Designing an antibody against an Entamoeba vacuolar protein sorting protein

A cysteine near the very end of the target sequence stands out in a site that also offers oily isoleucines, polar glutamines and several positive charges. The target is a vacuolar protein sorting protein from Entamoeba histolytica, or possibly one domain of it, and the binder is an antibody variable fragment.

Target sequence: MNDTPHQFIPIIKIISQSQKYQDDDIVKLCENYGKVGRIKALPQQENHYYISFETVEYAHAAFYGLKENKDLIVCRP

Starting antibody: VH: QVQLQQSGAELVKPGASVKISCKASGVTFTSNLFNWVKQRPGKGLEWIGQINPSNGKTNYNGKFKGKATLTADKSSSTAYMQLSSLSSEDSAVYFCARLNLETPIPGMDYWGQGTSVTVSS VL: DIQMTQTTSSLSASLGDRVTISCRASQDIRDDLNWYQQKPDGTVKLLIYYAKFLYSGVPSRFSGSGSGTDYSLTISNLEQEDIATYFCQQGDDDPWTFGGGTKLEIK

Modelled complex:
């Protein structure tokens, strides 16, 4: 499988597939990769989170780090 | 190719209701939020609300609560907006626009062609 | 509600010009700002998201800038196809709101 290069932005989207993670848990998981700017959830989007990071490099690190977590779906930035 | 195809223009009388459709193609219907936007001449654009077809949840601009009702039909990949108790203030072009839940892009990247609603006395 | 203000409602420019369209929010919107182009035929396209990122397929002569409450869209090397109305939109807080639009004409 070959990844096609694409533009990275400082925002990742996370979908929690497990009830073991609360909103605060998602923030803590993301903070392991760099300073989090904000977390945004839409009321109609249960367990969906947009997380911004201070830099594109933090978002990139978070994507690759968190995509291995079986309880999460992490969308490419 | 992504396409949002809206139903045709409506000419209606005050007090009636109208239901506008937005058929999505080229996408997985349930992986998108469908937004509705009102455009009156000289009034710019107003966000009406959005619906998540996967669970039926809606989020409305409070200005349009009681005026607009959003629904979605997964089997036909079609989002709907019903406008009730029509008055001249409801004469406008109405757009549907999708937000892709599979990407982190927070903008409405595909819009329908718009549906003109004219309320005549 | 967050008020979005585009103080210039209409703008005339020549082919090849650089134009800047301003958008101001009534409070900090934390870069959660999109720019849309509405062509004269009514079609709407996303140009810029999250204040400064170019949407796929949009010409690089479009760029976005700003932070906090003050944002701008810049169009370099103006072309005939850029005749349109440009709207900013914030997504930071419900309800989502738009600026009043800036109509760009080629003189």
């Amino acid at each position: 499988m070959n990844d096609t290069p694409h533009q990275f932005i400082p925002i990742i989207k996370i979908i929690s597939q497990s009830q073991k993670y609360q909103d605060d848990d998602i923030v803590k998981l993301c903070e392991n990769y760099g300073k989090v700017g904000r977390i945004k959830a839409l009321p109609q989007q249960e367990n969906h989170y947009y997380i911004s990071f201070e830099t594109v490099e933090y978002a990139h690190a978070a994507f690759y780090g968190l995509k291995e977590n079986k309880d999460l779906i992490v969308c490419r930035p | 190719q992504v396409q949002l195809q809206q139903s045709g223009a409506e000419l209606v009388k005050p007090g009636a209701s109208v239901k506008i459709s937005c058929k999505a193609s080229g996408v997985t219907f349930t992986s998108n939020l469908f937004n509705w936007v009102k455009q009156r001449p000289g009034k710019g654009l107003e966000w009406i609300g959005q619906i998540n077809p996967s669970n039926g949840k809606t989020n409305y601009n409070g200005k349009f609560k009681g005026k607009a009702t959003l629904t979605a039909d997964k089997s036909s990949s079609t989002a709907y907006m019903q406008l009730s108790s029509l008055s001249s203030e409801d004469s406008a072009v109405y757009f549907c626009a999708r937000l892709n839940l599979e990407t982190p892009i927070p903008g409405m990247d595909y819009w329908g062609q718009g549906t003109s609603v004219t309320v005549s006395s | 509600d967050i008020q979005m203000t585009q103080t210039t409602s209409s703008l005339s420019a020549s082919l090849g010009d650089r134009v800047t369209i301003s958008c101001r929010a009534s409070q900090d919107i934390r870069d959660d700002l999109n720019w849309y182009q509405q062509k004269p035929d009514g079609t709407v396209k996303l140009l810029i998201y999250y204040a400064k990122f170019l949407y796929s397929g949009v010409p690089s002569r479009f760029s976005g800038s700003g932070s906090g409450t003050d944002y701008s869209l810049t169009i370099s090397n103006l072309e005939q196809e850029d005749i349109a109305t440009y709207f900013c939109q914030q997504g930071d807080d419900d309800p989502w709101t738009f600026g009043g639009g800036t109509k760009l004409e080629i003189k």

All structures and binding outcomes here are computed, and no experiment supports them. Residues are numbered sequentially along each chain, not by an antibody scheme, and CDRs are the antibody's binding loops. Each design is compared with the reference, the best design up to that point. The first reference is the starting antibody, which the model cannot place on the target with confidence.

1. What happens when heavy L33F, N52D and N59F are combined with light F53V? Prediction: the design comes out behind. These substitutions add aromatic rings to CDR-H1 and CDR-H2, put a negative charge in CDR-H2 and take a ring from CDR-L2. Neither antibody docks reliably, so no contact or single substitution can be blamed.

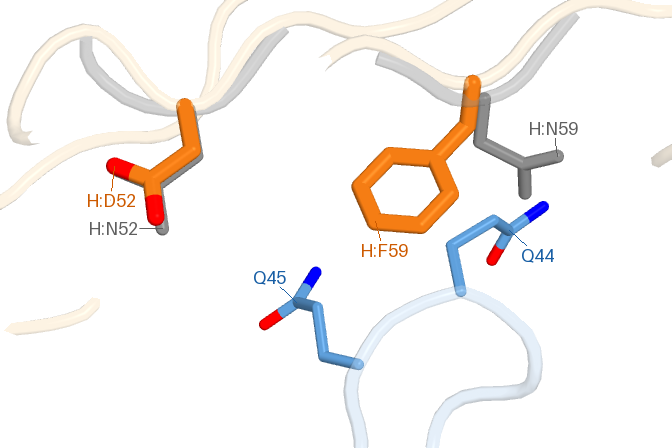
Heavy N59F and N52D near target Gln44 and Gln45, with the old binder laid onto the new pose, old side chains in gray, new ones in orange and target residues in blue. Here and below, any dashes link polar atoms that lie close in one sampled model; the discussion ignores those that don't recur across predictions.

2. How do heavy N55R and N100V fare alongside light D92G and D94G? Prediction: the antibody is expected to bind worse. CDR-L3 trades two acids for flexible glycines, while the heavy loops gain a positive charge and a small hydrophobic group. The pose stays uncertain, leaving the cause open.

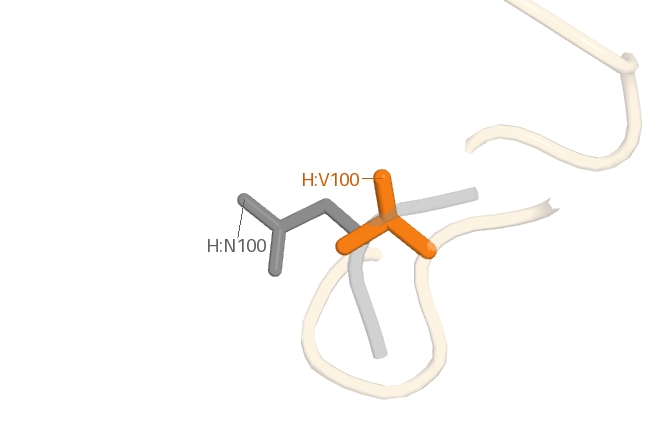
Heavy N100V, with no target residue near enough to draw.

3. What does heavy P104L do in CDR-H3? Prediction: the effect is negative. Proline restricts the backbone, so leucine may loosen the loop, though there is no trustworthy pose against which to check that idea.

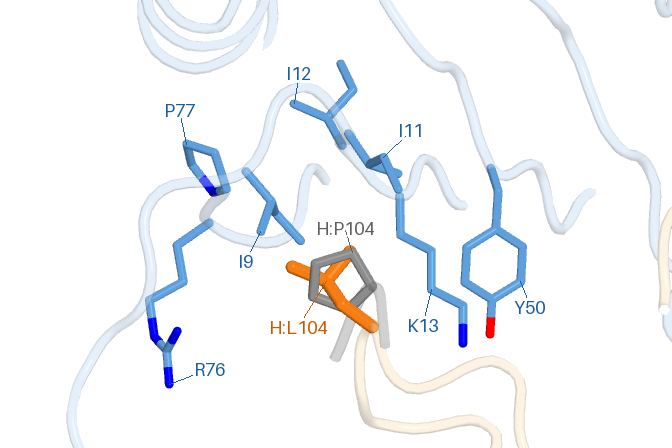
Heavy P104L among target Ile9, Ile11, Ile12, Lys13, Tyr50, Arg76 and Pro77.

4. What about light D32S in CDR-L1? Prediction: by the model, this design is less likely to bind. A negative carboxylate gives way to a small, neutral hydroxyl. The charge may be useful, but neither version settles clearly enough to show a partner for it.

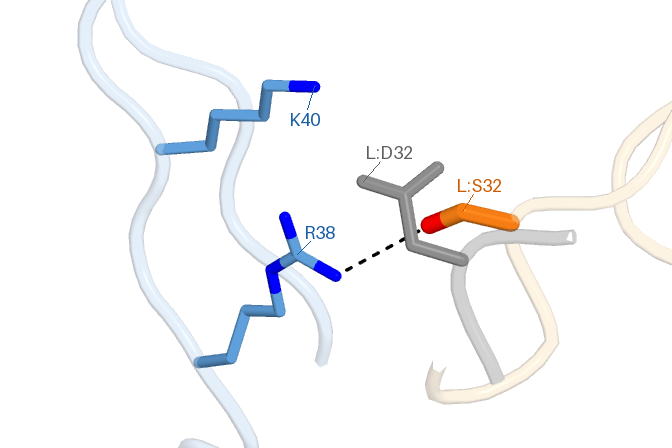
Light D32S beside target Arg38 and Lys40.

5. Does one extra methyl group, from heavy G107A, matter? Prediction: the design comes out ahead and becomes the reference. The antibody now has a pose whose contacts can be read, yet heavy Ala107 makes no consistent contact itself. Alanine allows fewer backbone shapes than glycine, so it may act indirectly by steadying CDR-H3.

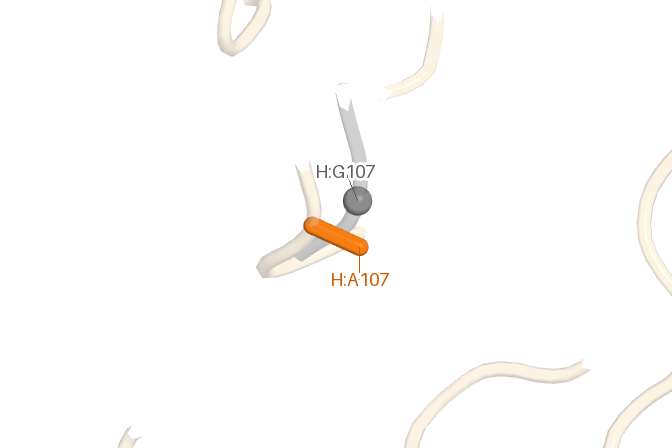
Heavy G107A, with no target residue within drawing range.

6. What follows from heavy E102Y in the same loop? Prediction: it is far superior by the score, and the substitution is carried forward. Heavy Glu102 only grazes target Lys13, Cys75 and Arg76, whereas the tyrosine rests against Ile15, Ile73 and Cys75. That nonpolar patch plausibly suits a broad ring better than a charged group that prefers water. Elsewhere, heavy Leu101 meets target His48, and heavy Asn52 and Asn55 engage target Gln45, while heavy Gln50 lets go of target Gln44.

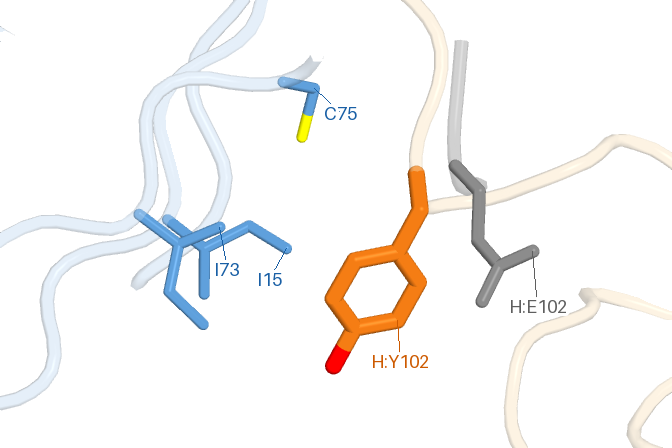
Heavy E102Y with target Ile15, Ile73 and Cys75.

7. How does the reference respond to heavy L101Y, T103G and P106E plus light R30N? Prediction: the design falls far behind. In the reference, heavy Leu101 lies against target His48, heavy Pro106 against target Tyr50 and light Arg30 against target Arg38, while heavy Thr103 only brushes the surface. Afterward, the model finds no dependable pose. Three changes within CDR-H3 may disrupt its shape, but the four effects cannot be separated.

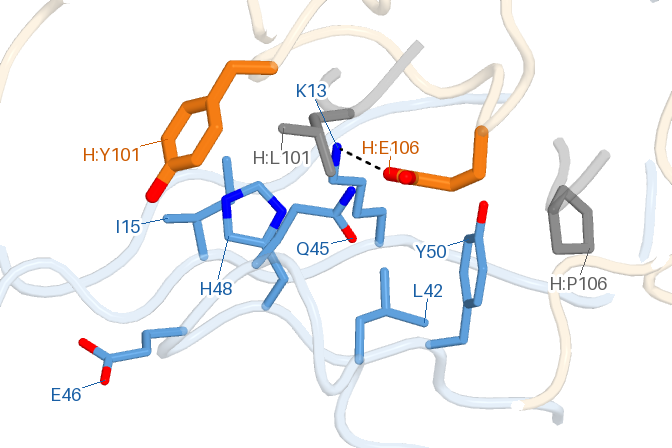
Heavy L101Y and P106E with target Lys13, Ile15, Leu42, Gln45, Glu46, His48 and Tyr50.

8. What does heavy L101F do by itself? Prediction: modelled binding is much worse. The backbone hydrogen bond to target Lys13 survives, but the side chain leaves target His48 for Leu42 and Gln45. Heavy Asn52 and Asn55 lose contacts with target Gln45, as heavy Leu33 and Gln50 gain them with target Gln44. This exchange does not obviously explain so large a drop, though a rigid ring may simply be too bulky here.

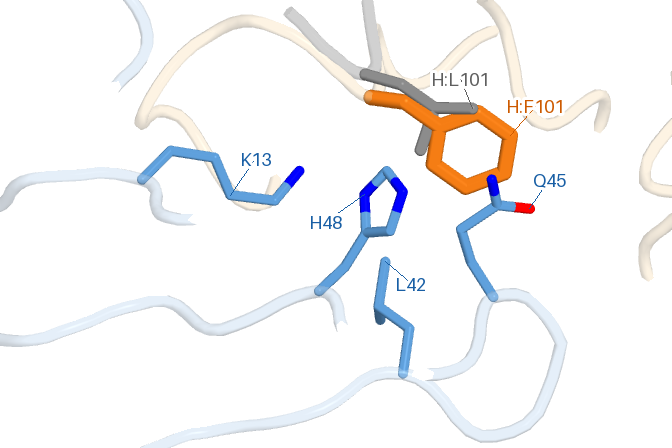
Heavy L101F amid target Lys13, Leu42, Gln45 and His48.

9. Does the hydroxyl added by light F53Y change anything? Prediction: the design is about level with the reference, which stays. Either ring in CDR-L2 sits against target Ile9 and Pro10, whose side chains offer a hydroxyl no partner.

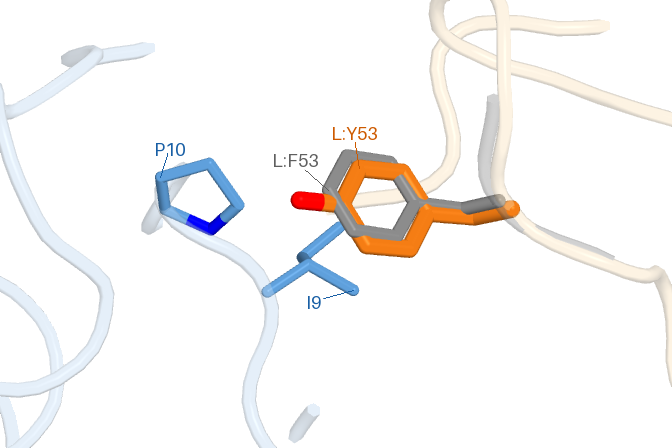
Light F53Y next to target Ile9 and Pro10.

10. What if light F53Y comes with light Y49H and heavy L101S and P106L? Prediction: the combination is expected to bind better, and all four substitutions enter the reference. Heavy Ser101 keeps the backbone bond to target Lys13 and adds a hydrogen bond to Gln45. Heavy Leu106 covers target Tyr50 as proline does, light His49 in the framework retains target Ile9, and light Tyr53 retains target Ile9 and Pro10. Heavy Asn52 and Asn55 release target Gln45, while heavy Leu33 settles against target Gln44 and Gln45, and heavy Gln50 bonds to target Gln44. A small polar serine seems well suited to this neighborhood, but the gain belongs to the set.

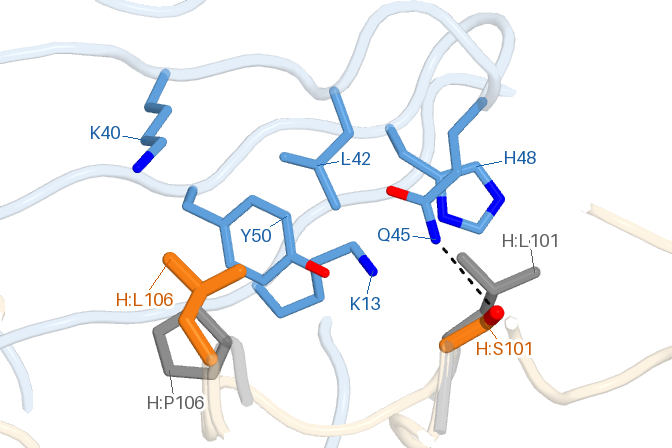
Heavy L101S and P106L with target Lys13, Lys40, Leu42, Gln45, His48 and Tyr50.

11. How does CDR-L3 take light G91T? Prediction: the effect is roughly neutral, so glycine stays. The hydrogen bond to target Lys40 uses the backbone, which either residue supplies. Light Arg30 gains a backbone hydrogen bond with target Arg38, perhaps offset by heavy Leu33 and Asn59 losing touch with target Gln44 and Pro43, respectively.

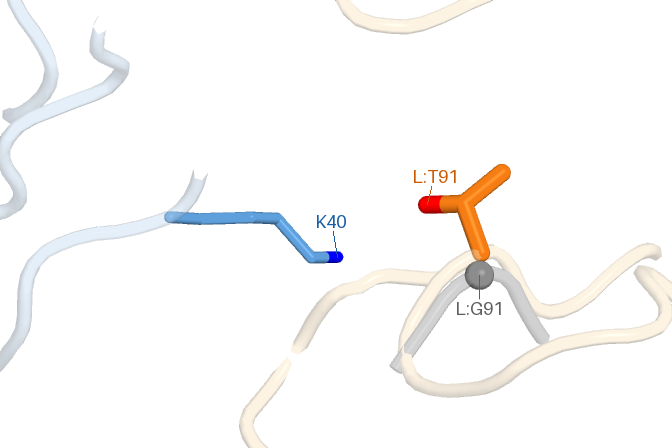
Light G91T near target Lys40.

12. What comes of shortening a CDR-L1 side chain with light I29V? Prediction: the design is about as likely to bind as the reference and is not adopted. Neither residue makes lasting contact with the target, which fits the lack of change.

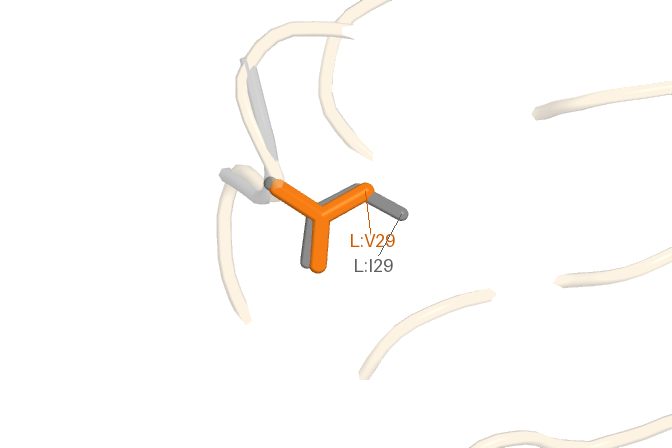
Light I29V, with no target residue close enough to show.

13. What is the effect of heavy N52L in CDR-H2? Prediction: it is nearly a tie by the score, and asparagine remains. Heavy Asn52 touches target Gln44 and hydrogen bonds to its backbone. Leucine cannot make that bond but lies against both target Gln44 and Gln45, so added packing may compensate.

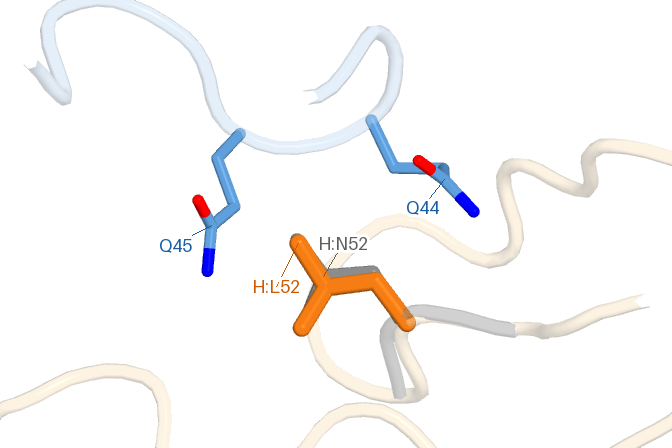
Heavy N52L alongside target Gln44 and Gln45.

14. Does swapping one positive residue for another, in light R30K, make a difference? Prediction: computed binding is much the same, and the reference holds. Both CDR-L1 side chains lean on target Arg38, putting like charges close together. A new backbone hydrogen bond between light Asp92 and target Lys40 brings no clear benefit.

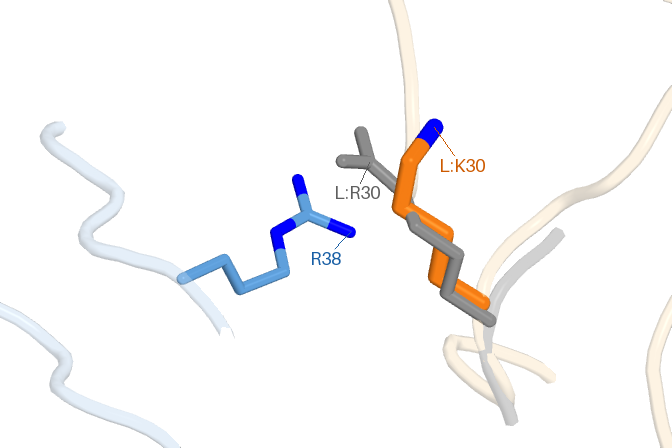
Light R30K beside target Arg38.

15. And if light R30Y removes that charge? Prediction: the design finishes about even, so arginine is retained. Tyrosine keeps the contact with target Arg38 without the pairing of like charges. This suggests that the repulsion costs little, perhaps because light Asp32 and Asp92 supply negative charges nearby.

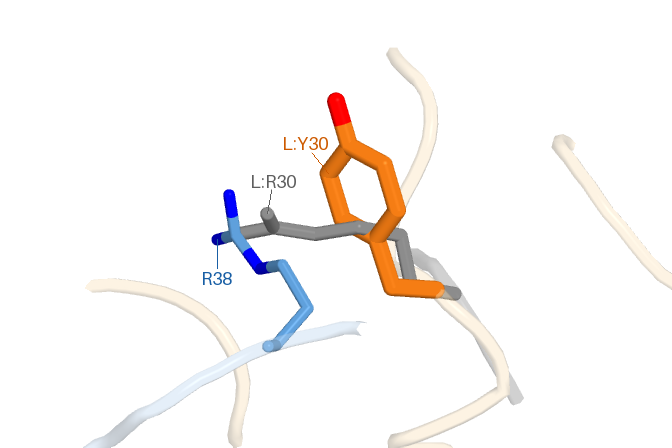
Light R30Y beside target Arg38.

16. What does a longer acid, from light D32E, do? Prediction: expected binding is essentially unchanged, and aspartate stays. Both acids form salt bridges with target Arg38 and Lys40, and glutamate adds some packing against Lys40. The charge appears to matter more than the reach.

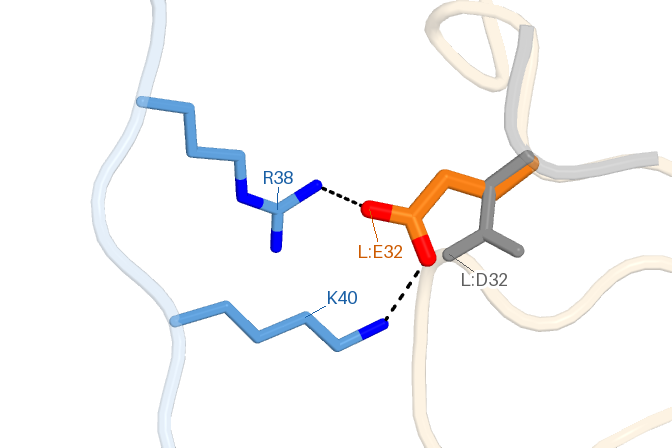
Light D32E with target Arg38 and Lys40.

The best overall is design 10, which carries heavy L101S, E102Y, P106L and G107A with light Y49H and F53Y. It comes out far ahead of the start in the prediction, and its interface is modelled with confidence.

Final antibody: VH: QVQLQQSGAELVKPGASVKISCKASGVTFTSNLFNWVKQRPGKGLEWIGQINPSNGKTNYNGKFKGKATLTADKSSSTAYMQLSSLSSEDSAVYFCARLNSYTPILAMDYWGQGTSVTVSS VL: DIQMTQTTSSLSASLGDRVTISCRASQDIRDDLNWYQQKPDGTVKLLIHYAKYLYSGVPSRFSGSGSGTDYSLTISNLEQEDIATYFCQQGDDDPWTFGGGTKLEIK

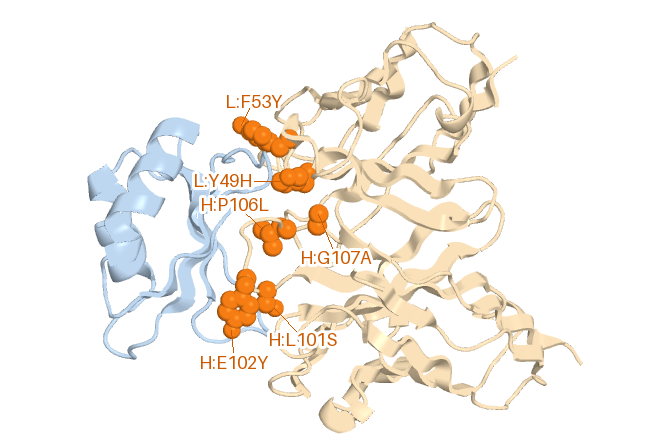
The final complex, with the target in pale blue, the binder in pale orange and side chains that differ from the start as orange spheres.

What does this target want from a binder? Above all, the predictions favor a CDR-H3 that covers its nonpolar surface. Heavy Tyr102, the clearest single gain, lays a ring on target Ile15 and Cys75. Heavy Pro104 nestles among target Ile9, Ile11, Ile12, Lys13 and Pro77, and heavy Leu106 meets target Tyr50. Alanine is preferred to glycine at heavy 107, and a small polar residue fits at heavy 101, though that was tested only in combination.

Around this core, the rings of light His49, Tyr50 and Tyr53 cover target Ile9 through Ile11. An acid of either length at light 32 pairs with target Arg38 and Lys40, and light Asp92 also pairs with target Arg38. Heavy Leu33 and a largely polar CDR-H2 hold the target loop from Pro43 to Glu46, with hydrogen bonds to target Gln44 and a salt bridge from heavy Lys57 to target Glu46.

The model tolerates the single substitutions tried at light 29, 30, 53 and 91 and at heavy 52. It disfavors an aromatic ring at heavy 101 and, on weaker evidence from uncertain poses, leucine at heavy 104 or loss of the acid at light 32.